# Editing a nanobody against a Bacteroidota helix-turn-helix protein

The surface covered by this nanobody was a patch of helices and connecting loops, with leucines set among polar and charged residues. It belonged to an HTH cro/C1-type domain-containing protein from Bacteroidota. All structures here were predicted, and all binding changes were computed from them rather than measured.

Target sequence: MKNDKAIKAFGQRVRDLRNSLLLSQEQLANSADIPLSQVGRIERGEVNVTISTIYALSKALNTPIDKLLPLVD

Starting nanobody: QVQLVETGGGLVQPGGSLKLSCAASGSVSKFDFYGWYRQAPGKQRELVATMLSTNMIISEDSVKGRFTISRDNAKNTVYLQMNSLKPEDTAVYYCNALQFGPRIETYWGQGTQVTVSS

This is the structural model for those sequences.
Amino acid sequence: MKNDKAIKAFGQRVRDLRNSLLLSQEQLANSADIPLSQVGRIERGEVNVTISTIYALSKALNTPIDKLLPLVD
Amino acid sequence: QVQLVETGGGLVQPGGSLKLSCAASGSVSKFDFYGWYRQAPGKQRELVATMLSTNMIISEDSVKGRFTISRDNAKNTVYLQMNSLKPEDTAVYYCNALQFGPRIETYWGQGTQVTVSS
Repeated sequence: MKNDKAIKAFGQRVRDLRNSLLLSQEQLANSADIPLSQVGRIERGEVNVTISTIYALSKALNTPIDKLLPLVD
Repeated sequence: QVQLVETGGGLVQPGGSLKLSCAASGSVSKFDFYGWYRQAPGKQRELVATMLSTNMIISEDSVKGRFTISRDNAKNTVYLQMNSLKPEDTAVYYCNALQFGPRIETYWGQGTQVTVSS
């Protein structure tokens, strides 16, 4: 079962953090060891990411997981 | 209104040291994230060193072992200790700070020039 609102909010949060850190999608992809095309899909809310991907993004963005995950109703 | 002001830049010889300071002023709340970035002539601004409020640090590989980020919460100030400076470290150095709310609030200083000449 997918929560489309959460998936979209997470993608926007990742994009906002990446931009705030002045990182390109390629730099984030390399740091998180994720394909560049997948970073784009994640940010557009097209991927329901795995827990492993969330941990990788948390490290690459130097952001605690509780601040990486958005609040959704 | 939050203002970040960098100080401590200047001209230094290769192998020298500088300590940059970034003081937050105005209506200042606690930040979740602190960072130092630099921009050399003709290049994009790049990350140098960052620190979470929990003291987790990430540094760029070219400055590891030479640059140390630290902070003093009582003074609301973040520092960058730069040792063993090289000509390629010449840049304008910027500090930034973030608050992780429902929206990410981002603050930047105006920058301080560091020149390593020879």

Each round was compared with the reference, meaning the best design so far. Residues are numbered sequentially along each chain, not by an antibody scheme.

## Round 1: Leu98→Lys

Binder Leu98 lay in CDR3, the third binding loop. Its contacts were unknown because the starting design could not be placed reliably on the target. When Leu98→Lys was applied, predicted binding stayed about flat. The placement remained too uncertain to interpret, and the starting design stayed the reference.

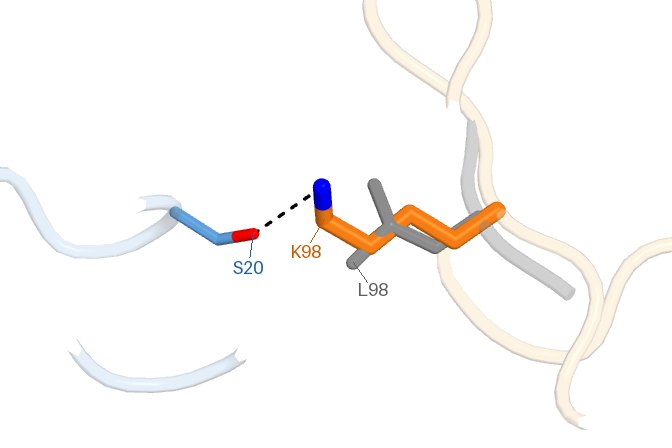
Leu98→Lys near target Ser20, with the old binder overlaid on the new pose, the old side chain gray, the new one orange and the target blue. The close-ups each come from a single predicted structure, whose polar contacts are dashed; the text goes by what most predictions agree on, which may be fewer bonds.

## Round 2: Leu52→Asn

Binder Leu52, in CDR2, likewise had no reliable contacts. Leu52→Asn in the binder strengthened predicted binding and became the reference. The nanobody now took a defined pose, with Asn52 hydrogen-bonding to the backbone and side chain of target Asn62 and resting against target Pro64. An amide can donate and accept hydrogen bonds, which probably anchored it to this loop.

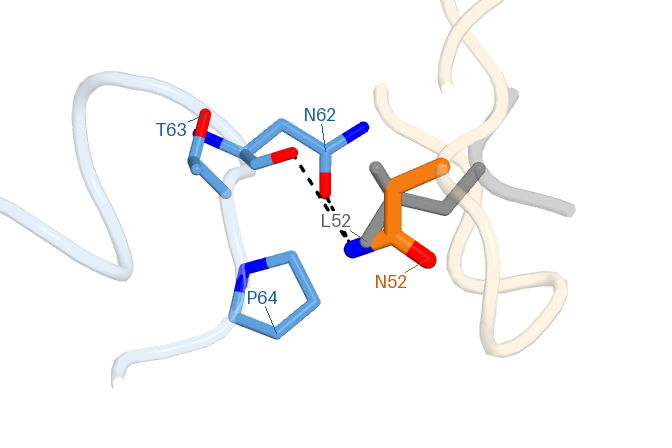
Leu52→Asn beside target Asn62, Thr63 and Pro64.

## Round 3: Ile58→Thr

Binder Ile58, in CDR2, lay against target Asn62. Ile58→Thr improved modelled binding and was carried forward. Threonine touched the same residue, so the contacts did not explain the gain, though a smaller, more polar group may have suited that polar neighbor.

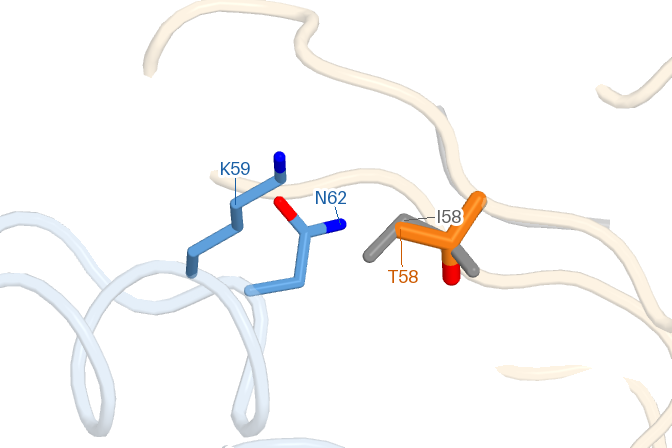
Ile58→Thr near target Lys59 and Asn62.

## Round 4: Phe33→Asn

Binder Phe33, in CDR1, touched target Leu21 and Asn62. With Phe33→Asn applied, computed binding held roughly level. A hydrogen bond to the backbone of target Asn62 replaced the ring's packing, perhaps an even trade. The reference kept phenylalanine.

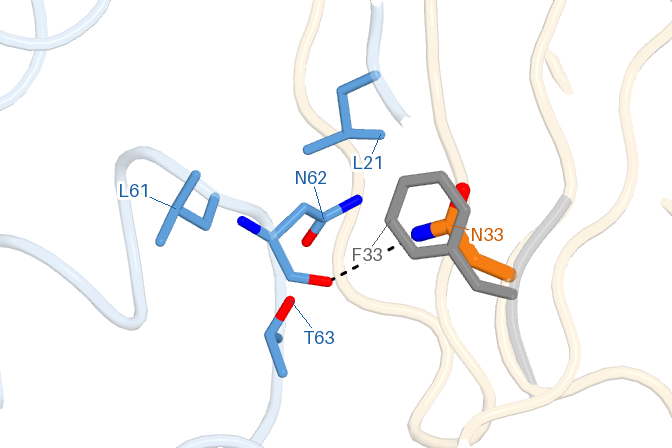
Phe33→Asn with target Leu21, Leu61, Asn62 and Thr63.

## Round 5: Asn52→Tyr

Binder Asn52 hydrogen-bonded to target Asn62 and touched Pro64. The Asn52→Tyr edit weakened predicted binding and was dropped. Tyrosine kept the bond to the Asn62 backbone and added one to target Thr63. However, binder Tyr37 and Met56 lost hydrogen bonds, and binder Phe33 left target Asn62. Despite fresh packing elsewhere, the large ring seemed to unsettle its neighbors.

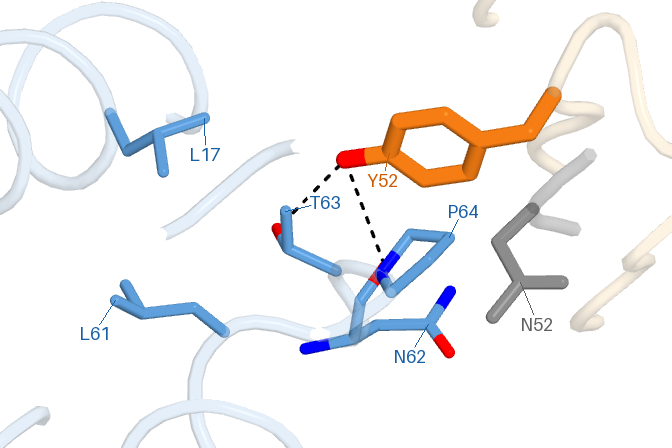
Asn52→Tyr beside target Asn62, Thr63 and Pro64.

## Round 6: Phe100→Tyr

Binder Phe100, in CDR3, contacted target Leu17, Thr63 and Lys67. Phe100→Tyr had little effect on expected binding and was not kept. Tyrosine retained only Lys67 as a partner, and binder Ile104 lost target Asp16, suggesting some tolerance in this region's packing.

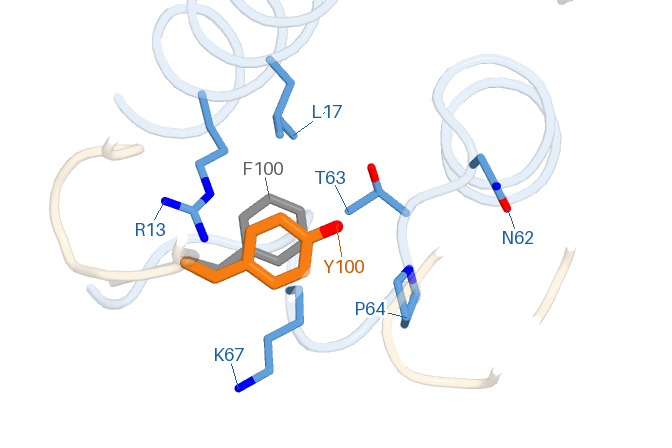
Phe100→Tyr among target Arg13, Leu17, Thr63 and Lys67.

## Round 7: Asn52→Leu + Met56→Val

In the binder's CDR2, Asn52 and the backbone of Met56 hydrogen-bonded to target Asn62. When Asn52→Leu + Met56→Val was applied, predicted binding fell sharply, and the reference stood.

Leu52 touched only target Pro64, while Val56 made no lasting contact. New interactions, including a salt bridge from binder Arg103 to target Asp16, did not compensate. Losing the original bonds to Asn62 was a likely cause, although the edits' shares could not be separated.

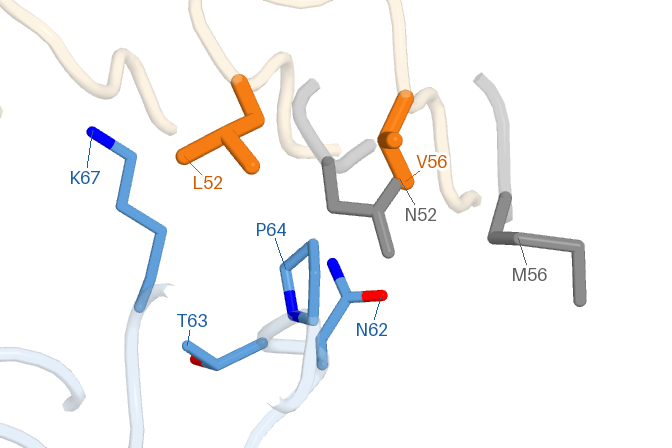
Asn52→Leu + Met56→Val near target Asn62, Thr63, Pro64 and Lys67.

## Round 8: Leu98→Phe

Binder Leu98 now rested on target Ser20. Leu98→Phe in the binder greatly weakened modelled binding and was discarded. The ring kept Ser20 and also reached target Leu17, so the contacts did not account for the drop. A rigid aromatic group may have been too bulky against this helix.

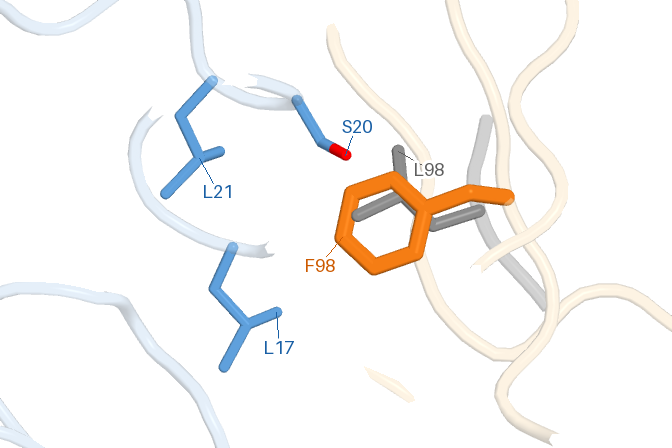
Leu98→Phe with target Leu17, Ser20 and Leu21.

## Round 9: Thr50→Tyr + Ile104→Gly

Binder Thr50, in CDR2, hydrogen-bonded to target Asn62, while binder Ile104, in CDR3, lay across target Arg13, Asp16 and Leu17. Thr50→Tyr + Ile104→Gly weakened computed binding, and neither edit was kept.

The pose shifted. Tyr50 still bonded to Asn62 and touched target Leu21, but Gly104 only grazed target Gln12 and Asp16. Added bulk in one loop, lost hydrophobic cover in the other, or both could have been responsible.

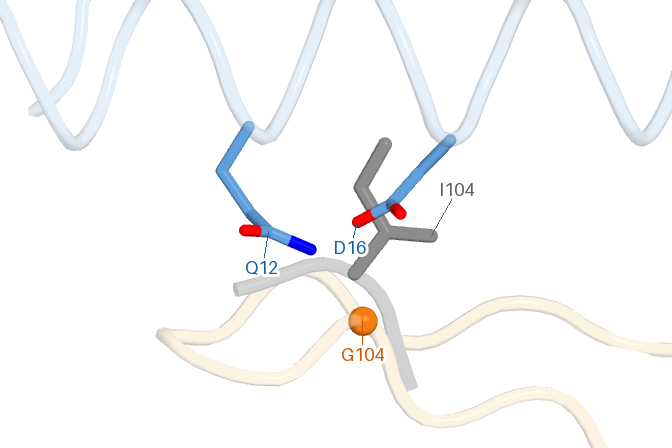
Ile104→Gly near target Gln12 and Asp16, with the old binder overlaid on the new pose.

## Round 10: Thr58→Tyr + Gly101→Ala

Binder Thr58 touched target Asn62, and the backbone of binder Gly101, in CDR3, hydrogen-bonded to target Arg13. With Thr58→Tyr + Gly101→Ala applied, predicted binding went down, so the pair was dropped.

Tyr58 scarcely reached Asn62, and Ala101 had no stable contact, although the backbone of binder Phe100 picked up Arg13. The ring may have fitted poorly, or the loop may have needed glycine's flexibility.

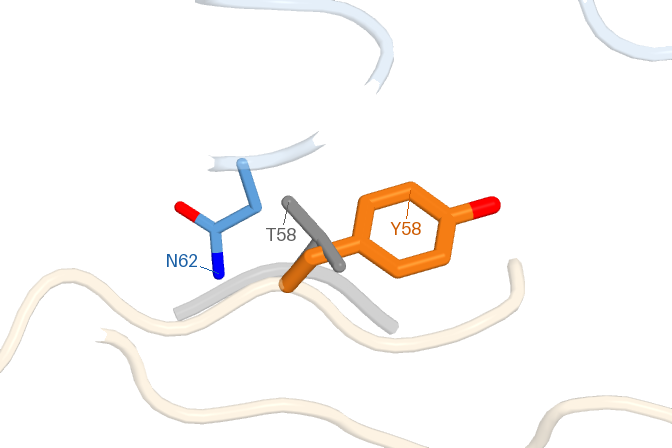
Thr58→Tyr beside target Asn62.

## Round 11: Arg103→Lys

Binder Arg103, in CDR3, only brushed target Arg13. The Arg103→Lys edit left expected binding much as it was, and the reference stood. Lysine was equally peripheral and carried the same charge, so probably little changed for the target.

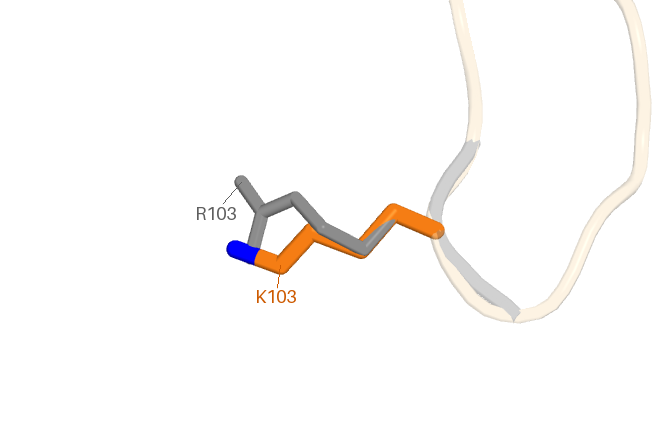
Arg103→Lys, with no target residue close enough to draw.

## Round 12: Asn52→Thr

Binder Asn52 still bonded to target Asn62 and touched Pro64. Asn52→Thr severely weakened predicted binding and was rejected. Threonine lay against Asn62 without hydrogen-bonding to it. Polarity alone was apparently insufficient, since the shorter, branched side chain seemed unable to reach the target backbone.

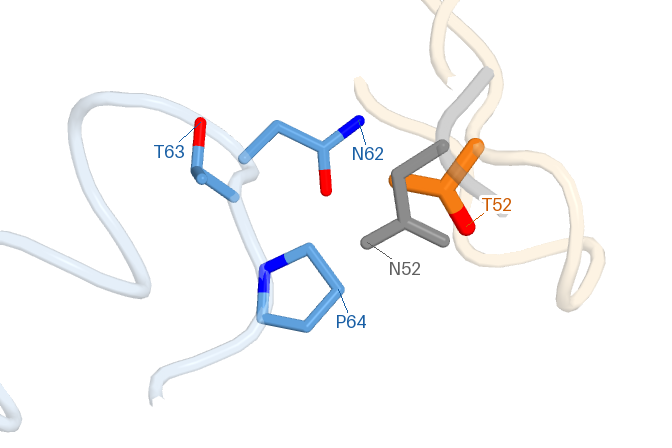
Asn52→Thr beside target Asn62, Thr63 and Pro64.

## Round 13: Ile57→Pro

Binder Ile57, in CDR2, made glancing contact with target Asn62. When Ile57→Pro was applied, modelled binding stayed about flat. Proline's contact was just as marginal, suggesting that this side chain contributed little. The reference kept isoleucine.

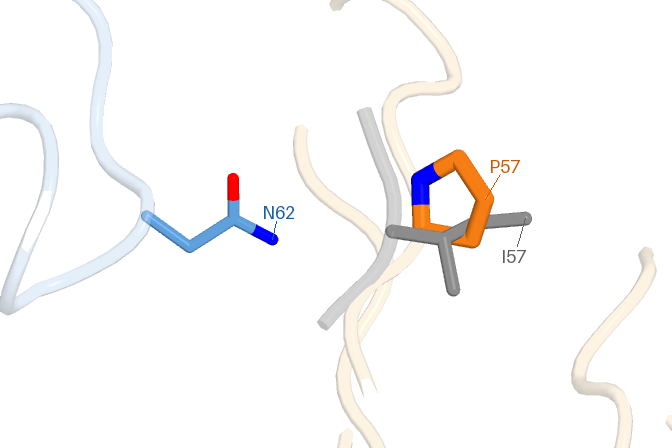
Ile57→Pro near target Asn62.

## Round 14: Thr58→Gln

Binder Thr58 sat against target Asn62. Thr58→Gln in the binder left computed binding essentially unchanged and was not adopted. Glutamine kept that contact and hydrogen-bonded to the backbone of target Lys59. The cost of ordering a flexible side chain and displacing its water may have cancelled the benefit.

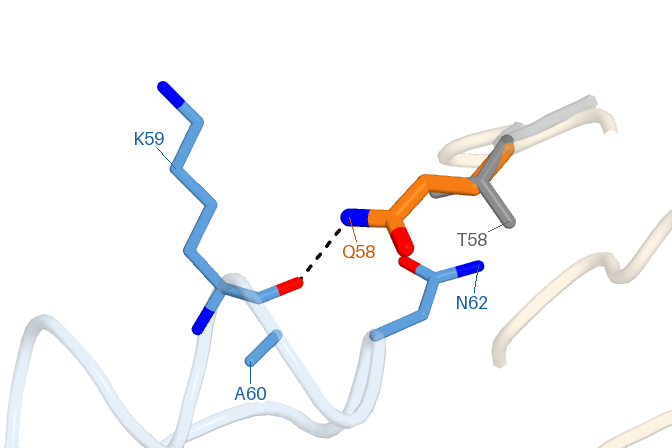
Thr58→Gln with target Lys59, Ala60 and Asn62.

## Round 15: Phe100→Leu

Binder Phe100 lay against target Leu17, Thr63 and Lys67. Phe100→Leu improved predicted binding and joined the reference.

Leucine kept Leu17 and Lys67, while binder Leu98 gained target Leu21 and binder Pro102 gained target Leu71. Hydrogen bonding to the side chain of target Asn62 passed from binder Thr50 and Asn52 to Thr58, and Asn52 left target Pro64. The smaller hydrophobic residue probably let CDR3 settle onto the target's leucines.

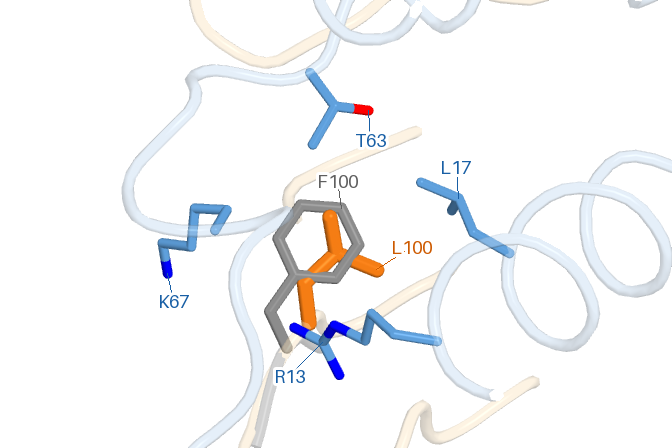
Phe100→Leu among target Arg13, Leu17, Thr63 and Lys67.

## Round 16: Thr58→Arg + Thr106→Ser

Binder Thr58 now hydrogen-bonded to target Asn62, while binder Thr106, in CDR3, skimmed target Ser20. With Thr58→Arg + Thr106→Ser applied, predicted binding went up, and both edits were carried forward.

Arg58 lay along target Leu23 and hydrogen-bonded to target Ser31 and the Ala60 backbone. Ser106 had no persistent contact, and the backbone of binder Pro102 gained a bond to target Arg13. Arginine's long stem and polar tip offered a plausible explanation, but neither edit was tested alone.

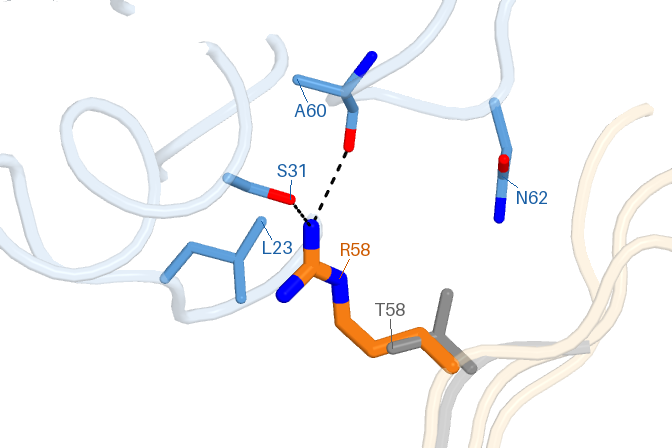
Thr58→Arg with target Leu23, Ser31, Ala60 and Asn62.

## Round 17: Leu98→Lys

Binder Leu98 now touched target Ser20 and Leu21. The Leu98→Lys edit weakened modelled binding and was dropped. Lysine bonded to the Ser20 backbone but lost Leu21, and binder Pro102 lost target Leu71. Restored CDR2 bonds to target Asn62 apparently could not replace that hydrophobic packing. The same edit may have been neutral in round 1 because there was no settled interface to disturb.

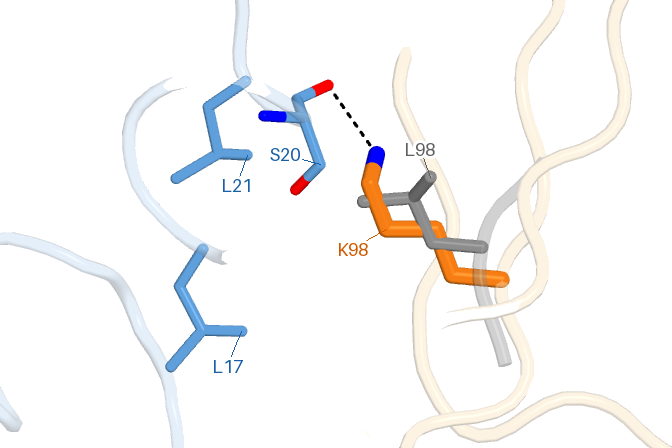
Leu98→Lys with target Leu17, Ser20 and Leu21.

## The final design and what the target favored

The best design came from round 16 and carried Leu52→Asn + Ile58→Arg + Phe100→Leu + Thr106→Ser. Its predicted binding was far better than the starting design's, and its interface was modelled with confidence.

Final nanobody: QVQLVETGGGLVQPGGSLKLSCAASGSVSKFDFYGWYRQAPGKQRELVATMNSTNMIRSEDSVKGRFTISRDNAKNTVYLQMNSLKPEDTAVYYCNALQLGPRIESYWGQGTQVTVSS

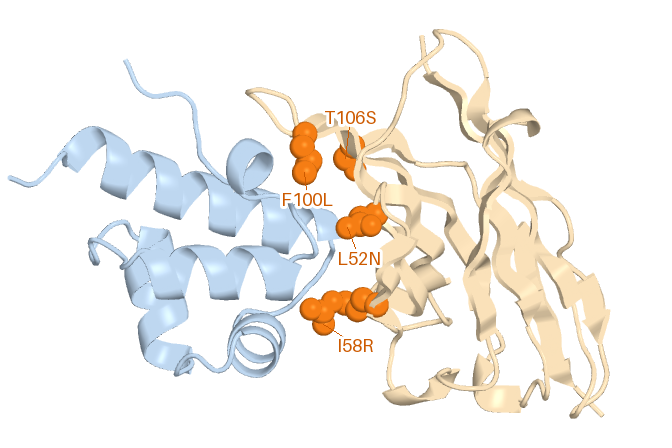
The final complex, with the target pale blue, the binder pale orange and side chains that differ from the start as orange spheres.

In the binder's CDR2, the predictions favored asparagine at 52, bonded to the backbone of target Asn62. At 58 they favored threonine over isoleucine, and then far-reaching arginine, tested only alongside Ser106. In CDR3 they favored leucines at 98 and 100, against target Leu21 and Leu17 respectively. Binder Ile104 covered the same helix, and the backbones of Gly101 and Pro102 held target Arg13.

The binder's framework residues Tyr37, Arg45, Leu47 and Trp108 covered target Leu21 through Leu23, and binder Asp32 formed a salt bridge with target Lys67, though none was edited. Binder positions 33, 57 and 103 tolerated the replacements tried.

The predictions argued against leucine, threonine or tyrosine at binder position 52, and against phenylalanine or lysine at 98. Paired edits also suggested caution in replacing Gly101 or stripping the side chain from Ile104. Overall, they favored well-placed polar groups at the target's Asn62 loop and medium-sized aliphatic side chains against its leucine-bearing helix.